Nanobody variants against a TsaA-like domain-containing protein

A phenylalanine on a β-strand marks the site that this nanobody faces on its target, a TsaA-like domain-containing protein. Charged residues flank the ring, and a nearby helix presents a glutamate and an aspartate side by side. All structures and outcomes here are predictions, with no measured affinities behind them.

Target sequence: MSSFAVTPIGTVENERTDVQHSDNWGAVRSTIVIDERFGEACLQGLEDFSHVEVLFIFDQLPELDDYREPRPNRGRPDLPPVGIFAGRGPRRPNRIGSTCCAIEFVRGRELTVVGLDAVSGTPVVDLKPVMAEFLPVNVSQPEWVSRLMSEYFKP

Starting nanobody: QVQLVESGGGLVQAGGSLRLSCAASGFTSNIKAVAWFRRAPGKEREFVAAIAWDTGQPFYTDSVKGRFTISRDHAKNTVSLQMNSLRPEDTAVYYCAAAERKSSAESIYKYWGQGTRVTVSA

A model of the two together, with the target as the first chain:
Amino acid sequence: MSSFAVTPIGTVENERTDVQHSDNWGAVRSTIVIDERFGEACLQGLEDFSHVEVLFIFDQLPELDDYREPRPNRGRPDLPPVGIFAGRGPRRPNRIGSTCCAIEFVRGRELTVVGLDAVSGTPVVDLKPVMAEFLPVNVSQPEWVSRLMSEYFKP
Amino acid sequence: QVQLVESGGGLVQAGGSLRLSCAASGFTSNIKAVAWFRRAPGKEREFVAAIAWDTGQPFYTDSVKGRFTISRDHAKNTVSLQMNSLRPEDTAVYYCAAAERKSSAESIYKYWGQGTRVTVSA
Repeated sequence: MSSFAVTPIGTVENERTDVQHSDNWGAVRSTIVIDERFGEACLQGLEDFSHVEVLFIFDQLPELDDYREPRPNRGRPDLPPVGIFAGRGPRRPNRIGSTCCAIEFVRGRELTVVGLDAVSGTPVVDLKPVMAEFLPVNVSQPEWVSRLMSEYFKP
Repeated sequence: QVQLVESGGGLVQAGGSLRLSCAASGFTSNIKAVAWFRRAPGKEREFVAAIAWDTGQPFYTDSVKGRFTISRDHAKNTVSLQMNSLRPEDTAVYYCAAAERKSSAESIYKYWGQGTRVTVSA
């Protein structure tokens, strides 16, 4: 397989610097500062949307050496072993994070969002507005996901 | 109908302070932000500060951070701009504005006050 390079478009600024703090993202306010090469109008129109999907890299956490074995998320013994692609953990191939966040404010190249699960300094690689046509209907998930996520987006 | 009325402008020496007030009335549930803009002589109107109406979170243009504070007075339904450490380049007509979106872009602000003049002498 070929490899592809991506170049960050911006950087996360917030008050979360501890990569070991894994929960309580629900009220985290972050400003995504877009690189000046995109110009001051790069976010124009985004203020008409309630949410944005942020694609970022968990660059401060290491990848796993081997993704073949099923593992419980966060190593929790109360969770079933699942394959790497049945989870959203940061220690995954390419370390891509993907989170839909509420838009709080748009100012030039600065986008303020709520609920982004990235620490300060995290590189952002893309932004996409959330459009209703992309939202799935009739979503279901295994019961263990509720246990995994119980504190994740709590303030 | 949404109405915004500014007050508190005046003449002040550099290094001084002024407090601007914006009396807001007639807001619908659609109002999401209240902001201050300013127009200096011969210049385009520019964003100064905003407050997100639902959260109270303030946002500032870079040149006023640390010197200006925007706030909402819950008791009087007013928005204030406390301007400290004023400089001659802060001289402008200051406008209060309201929008149904949260942005510094002037074009999204539907409702505007008449403006209040601030003059900062050297």

Numbering is sequential along each chain and follows no antibody scheme. The starting nanobody serves as the first lead.

1. The CDR3 mutation p.Ser103Tyr is predicted to be very harmful. In the current lead, Ser103 rests against target Glu47 and hydrogen-bonds to the backbone of target Val106. With tyrosine, the nanobody has no reliable placement, which suggests that a ring is too large for a position so close to the target's main chain.

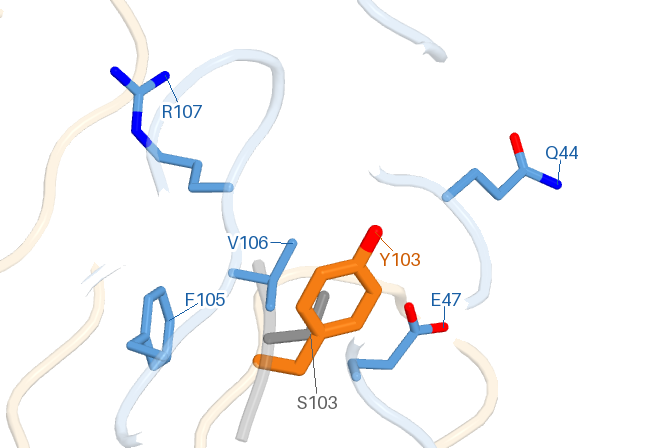
The p.Ser103Tyr site, with the old side chain in gray, the new one in orange, and target residues including Glu47, Phe105 and Val106 in blue. These views use one predicted model apiece and draw its polar contacts as dashes; the description keeps to bonds found in a majority of the models.

2. With p.Arg101Tyr, also in CDR3, predicted affinity decreases sharply. Arg101 lies against the target's Glu47 and Asp48 and forms a salt bridge with the latter. Tyrosine's contacts cannot be established, but a rigid ring may fit this helix less readily than a flexible chain.

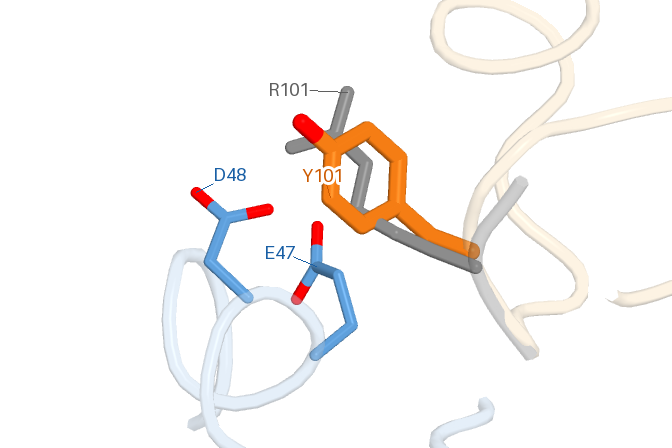
The p.Arg101Tyr mutation beside target Glu47 and Asp48.

3. The variant p.Lys102Ile comes out far behind in the prediction. Lys102 of CDR3 touches target Glu104 and Phe105, and its backbone pairs with that of target Val106. No dependable complex emerges with isoleucine, whose branched, nonpolar side chain may disturb that pairing.

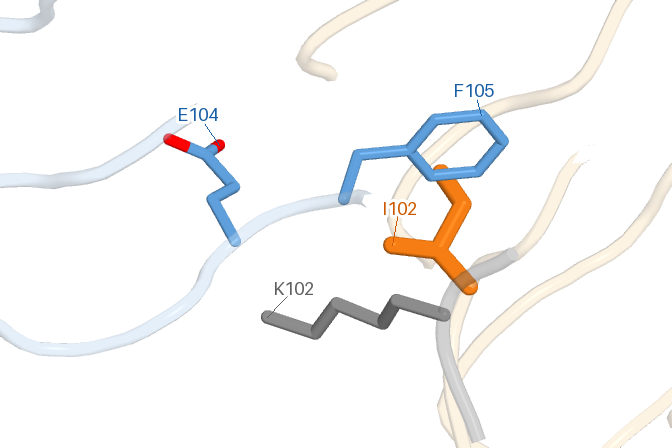
The p.Lys102Ile variant laid onto the current lead's pose, with target Glu104 and Phe105.

4. The modelled interaction gets weaker with p.Arg101His. Histidine is shorter than arginine and mostly neutral, and it has no well-defined contacts to replace those with target Glu47 and Asp48. The setback is milder than with tyrosine, perhaps because the ring is smaller.

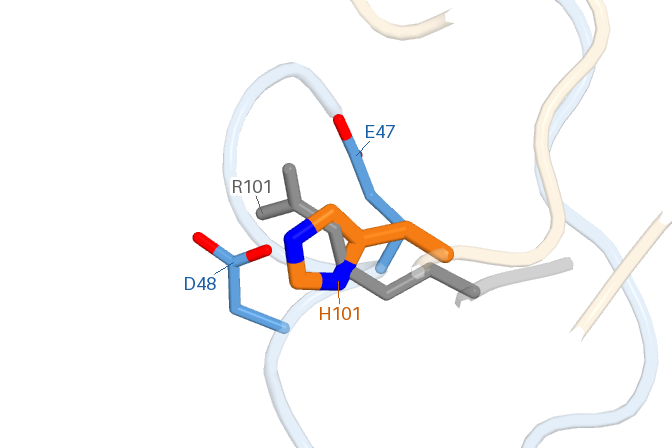
Target Glu47 and Asp48 next to p.Arg101His.

5. With p.Ser103Phe, the modelled interface deteriorates greatly. Serine's hydroxyl, which bonds to the target's Val106 backbone, gives way to a ring, and the binding geometry becomes uncertain. Phenylalanine and tyrosine fare alike, pointing to their shared bulk as the likely problem.

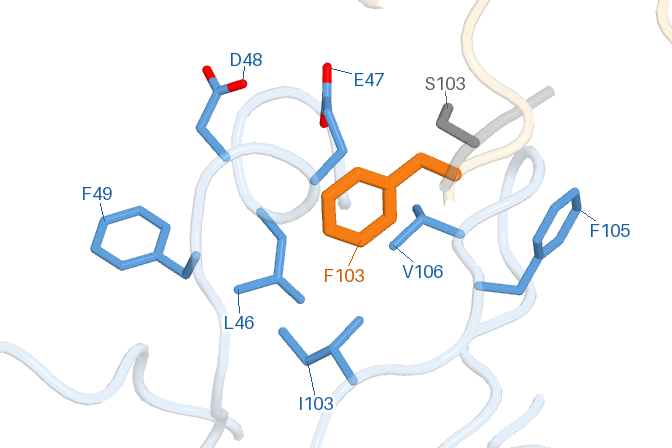
The p.Ser103Phe mutation among target residues including Glu47, Phe49, Phe105 and Val106.

6. In CDR2, p.Phe59Trp is predicted to be strongly harmful. Phe59 covers a patch formed by target Glu104, Phe105 and Thr112, whereas the tryptophan variant finds no convincing fit. Aromatic character alone seems insufficient, and the patch may have room for only a single ring.

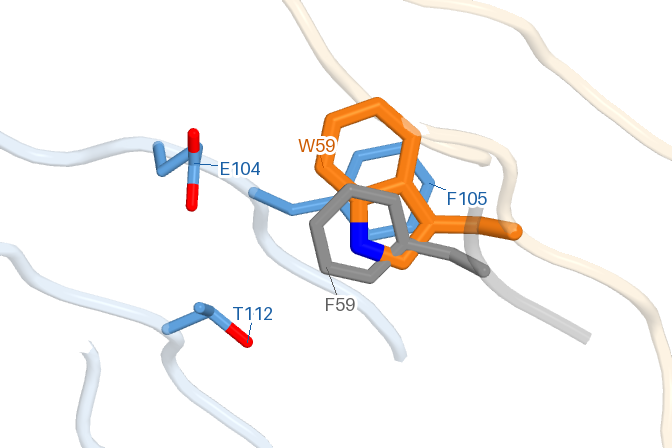
The p.Phe59Trp mutation with target Glu104, Phe105 and Thr112.

7. Predicted affinity decreases steeply with p.Arg101Trp. Arginine's contacts with target Glu47 and Asp48 have no trustworthy counterpart in this variant. Three different rings have now fallen behind here, suggesting that the acidic helix is a poor partner for aromatic side chains.

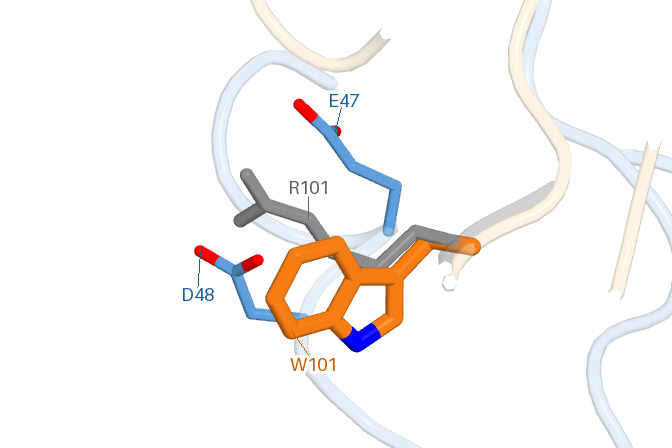
The p.Arg101Trp variant superimposed on the current lead's pose, near target Glu47 and Asp48.

8. The modelled interaction gets much weaker with p.Ser103Asp. The new contacts are unresolved, but aspartate would put a negative charge where serine touches target Glu47. Its charged side chain also cannot donate a hydrogen bond to the target's Val106 backbone. Repulsion and added size are both plausible causes.

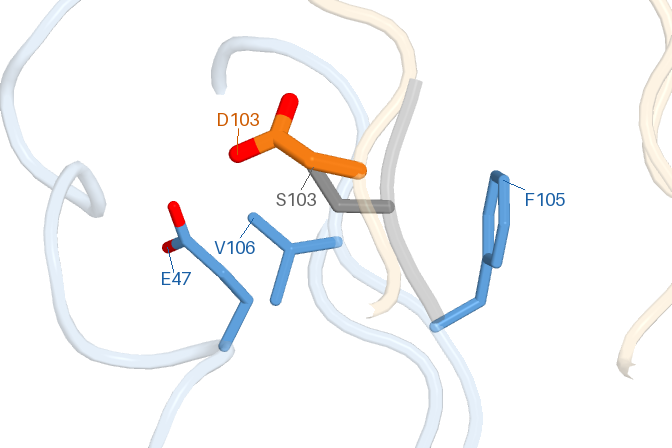
Target Glu47, Phe105 and Val106 around p.Ser103Asp.

9. The CDR2 pair p.Asp54Ser + p.Gln57Arg finishes far behind the current lead in the prediction. Asp54 has no lasting contact with the target, while Gln57 hydrogen-bonds to target Arg29 and leans on both it and target Glu104. The variant cannot be placed reliably. Two facing arginines could repel each other, although neither mutation is tested alone.

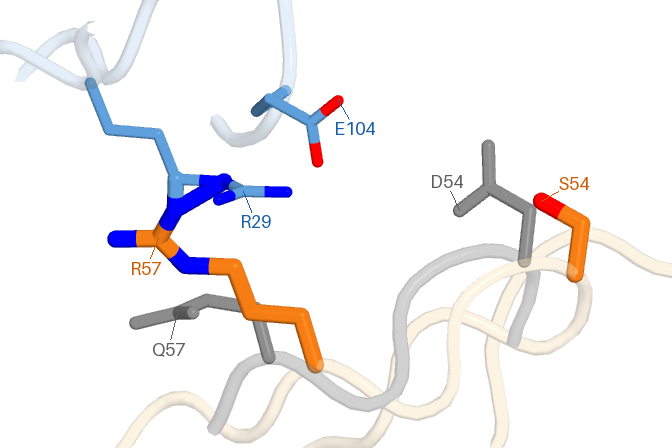
The p.Asp54Ser + p.Gln57Arg pair with target Arg29 and Glu104.

10. In CDR3, p.Ile108Lys + p.Tyr109Phe is predicted to be harmful. Ile108 rests on target Glu47, and Tyr109 makes no consistent target contact. The variant's own contacts are uncertain, and the old ones do not explain the result, since lysine would ordinarily suit an acidic neighbour. The cost cannot be assigned to either mutation.

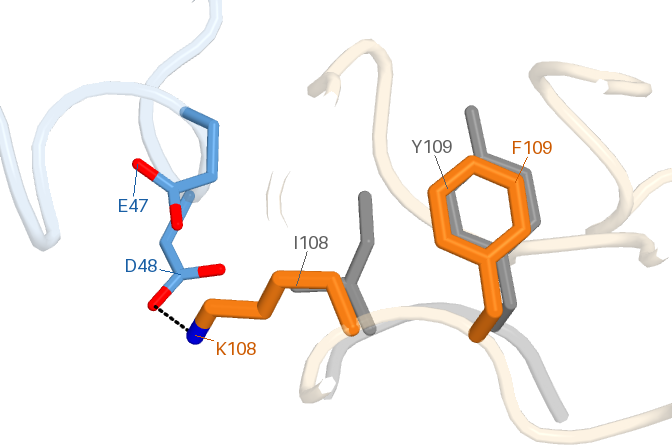
The p.Ile108Lys + p.Tyr109Phe pair with target Glu47 and Asp48.

11. The modelled interface deteriorates severely with p.Lys102Met + p.Ile108Asn. The original residues touch the target's strand at Glu104 to Val106 and its helix at Glu47, respectively, and no clear arrangement replaces theirs. Losing lysine's amino group could matter, as could exchanging isoleucine for a short amide, but the effects are inseparable.

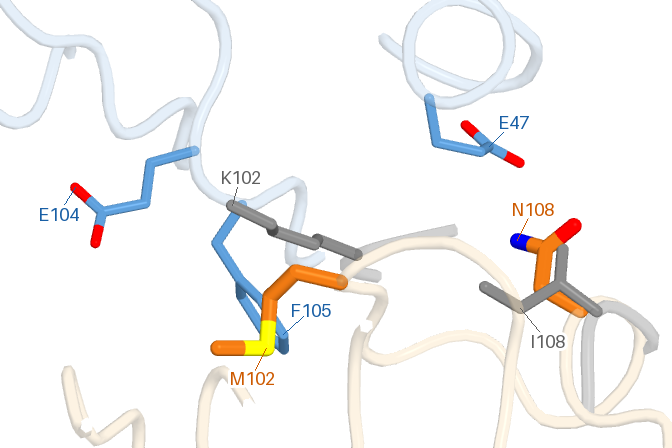
The p.Lys102Met + p.Ile108Asn variant overlaid on the current lead's pose, with target Glu47, Glu104 and Phe105.

12. With p.Ala50Gly + p.Ala52Asp in CDR2, predicted affinity decreases greatly. Ala50 sits against target Phe105, and Ala52 just grazes target Glu104. The variant's position on the target is poorly defined. Glycine removes a methyl group from beside the ring and aspartate brings two acids together, so either or both may be responsible.

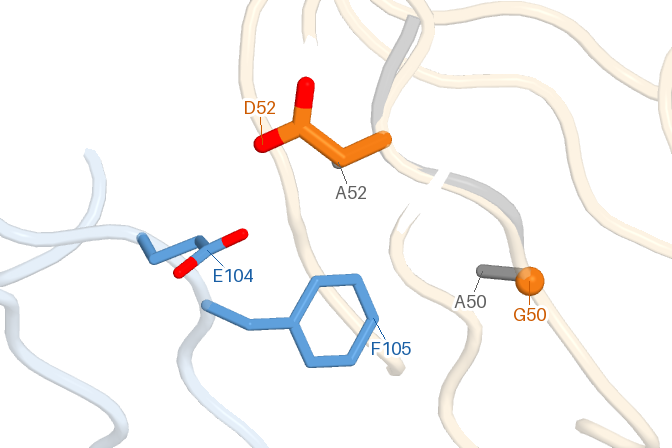
The p.Ala50Gly + p.Ala52Asp variant laid onto the current lead's pose, with target Glu104 and Phe105.

13. The variant p.Arg101Ser comes out ahead in the prediction. Serine keeps the contact with target Glu47 and trades the salt bridge to target Asp48 for a hydrogen bond. A positive charge is therefore dispensable here, and a compact polar group appears to fit better than either arginine or a ring. This variant becomes the current lead.

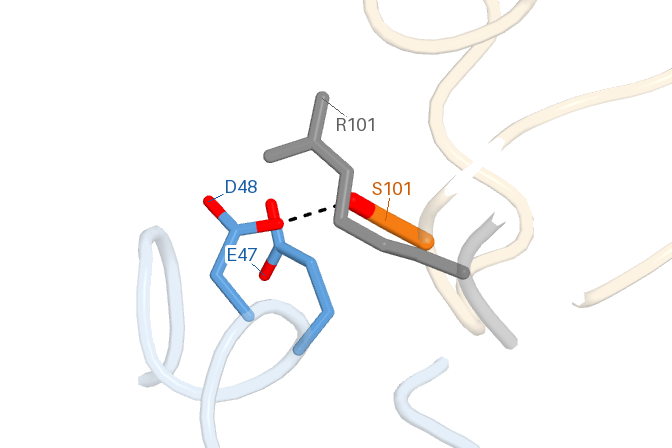
The p.Arg101Ser mutation beside target Glu47 and Asp48.

14. Adding p.Ser103Gly makes the modelled interaction stronger. Glycine gives up serine's hydrogen bond and only brushes target Glu47, Phe105 and Val106, so the contacts alone do not explain the gain. Given the results for tyrosine, phenylalanine and aspartate, space or backbone flexibility probably matters more than that bond. The current lead now carries Ser101 and Gly103.

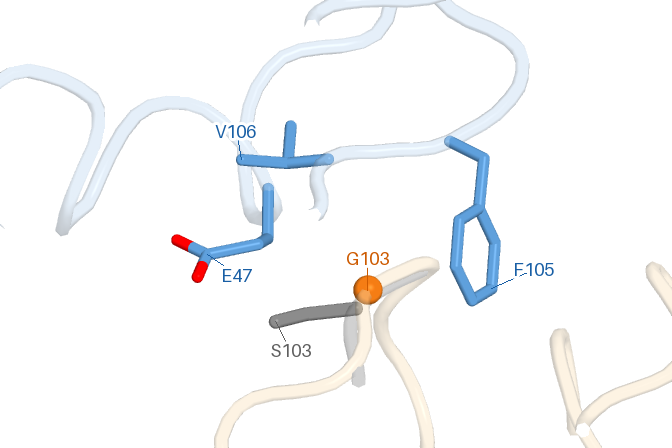
Target Glu47, Phe105 and Val106 around p.Ser103Gly.

15. With p.Ala52Arg + p.Ile108Lys, predicted affinity increases. Where alanine scarcely reached target Glu104, Arg52 hydrogen-bonds to that residue's backbone. Lys108 retains isoleucine's contact with target Glu47 and adds a salt bridge to target Asp48. Elsewhere, binder Ser101 exchanges its packing against target Glu47 for a hydrogen bond to that residue's backbone, and binder Lys102 stops leaning on target Glu104 and Phe105. Binder Tyr60 gains a backbone hydrogen bond to target Arg107, while binder Asp62 comes close to the like-charged target Glu110. Both new positive charges plausibly suit their acidic surroundings, but neither can take sole credit, especially as Lys108 fell behind with another partner and background in variant 10. Both mutations join the current lead.

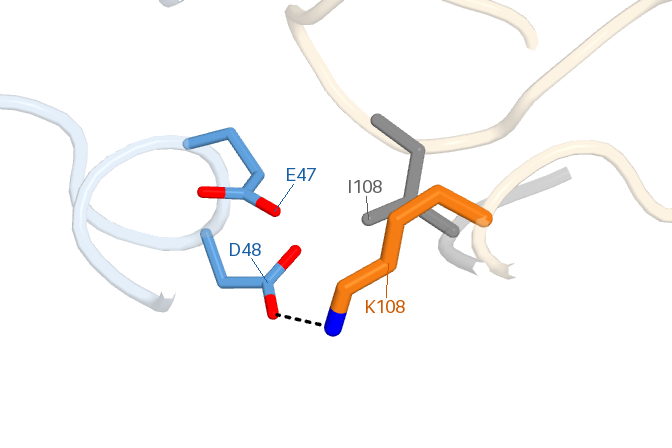
The p.Ile108Lys mutation with target Glu47 and Asp48.

16. Repeated on the current lead, p.Lys102Ile is predicted to be very harmful. Lys102 now makes backbone-to-backbone hydrogen bonds with target Glu47 and Val106, and also bonds to the main chain of target Phe49 and Ile103. Isoleucine again leaves the pose in doubt. Its side chain cannot donate hydrogen bonds, so it probably breaks up a network linking the target's helix and strand.

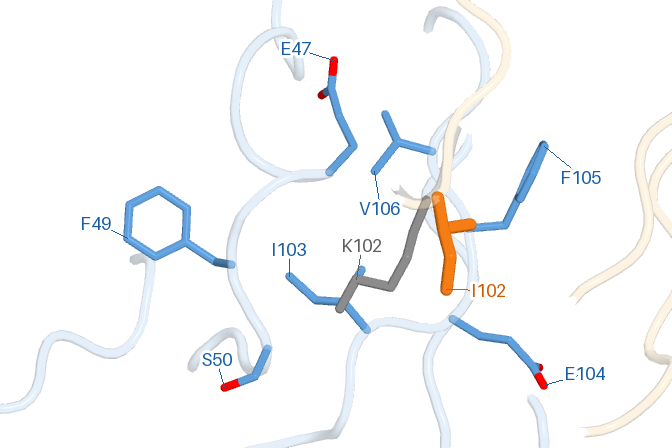
The p.Lys102Ile variant superimposed on the current lead's pose, with target residues including Glu47, Phe49, Ile103 and Val106.

The best design overall is variant 15, which carries p.Ala52Arg + p.Arg101Ser + p.Ser103Gly + p.Ile108Lys. It comes out far ahead of the starting nanobody in the prediction, and its interface is modelled with moderate confidence.

Final nanobody: QVQLVESGGGLVQAGGSLRLSCAASGFTSNIKAVAWFRRAPGKEREFVAAIRWDTGQPFYTDSVKGRFTISRDHAKNTVSLQMNSLRPEDTAVYYCAAAESKGSAESKYKYWGQGTRVTVSA

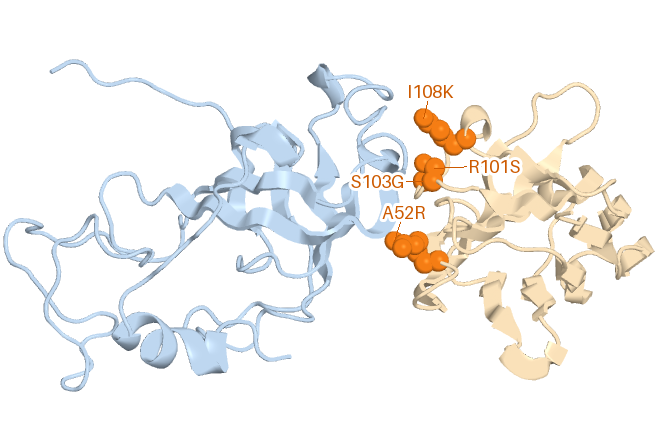
The whole final complex, with the target in pale blue, the nanobody in pale orange, and side chains that differ from the start as orange spheres.

For this target, the predictions favor a CDR3 that lies close against the main chain. Binder Lys102 and Ser104 pair with the backbone of target Val106, with lysine preferred at 102 and glycine between them at 103. Facing the target's acidic Glu47 and Asp48, they favor a small hydrogen-bonding residue at binder position 101. Lysine at 108 and arginine at 52 are supported as a pair.

Around target Phe105, the favored design keeps binder Phe47, Ala50 and Phe59 as a nonpolar cover. At the edges, binder Gln57 hydrogen-bonds to target Arg29, and binder Asp62, which is never varied, forms a salt bridge with target Arg107. The predictions argue against rings at binder position 101, isoleucine at 102, bulk or negative charge at 103, and tryptophan at 59. Glycine at 50, aspartate at 52, arginine at 57, methionine at 102 and asparagine at 108 also warrant caution, though each appears only in a double mutant.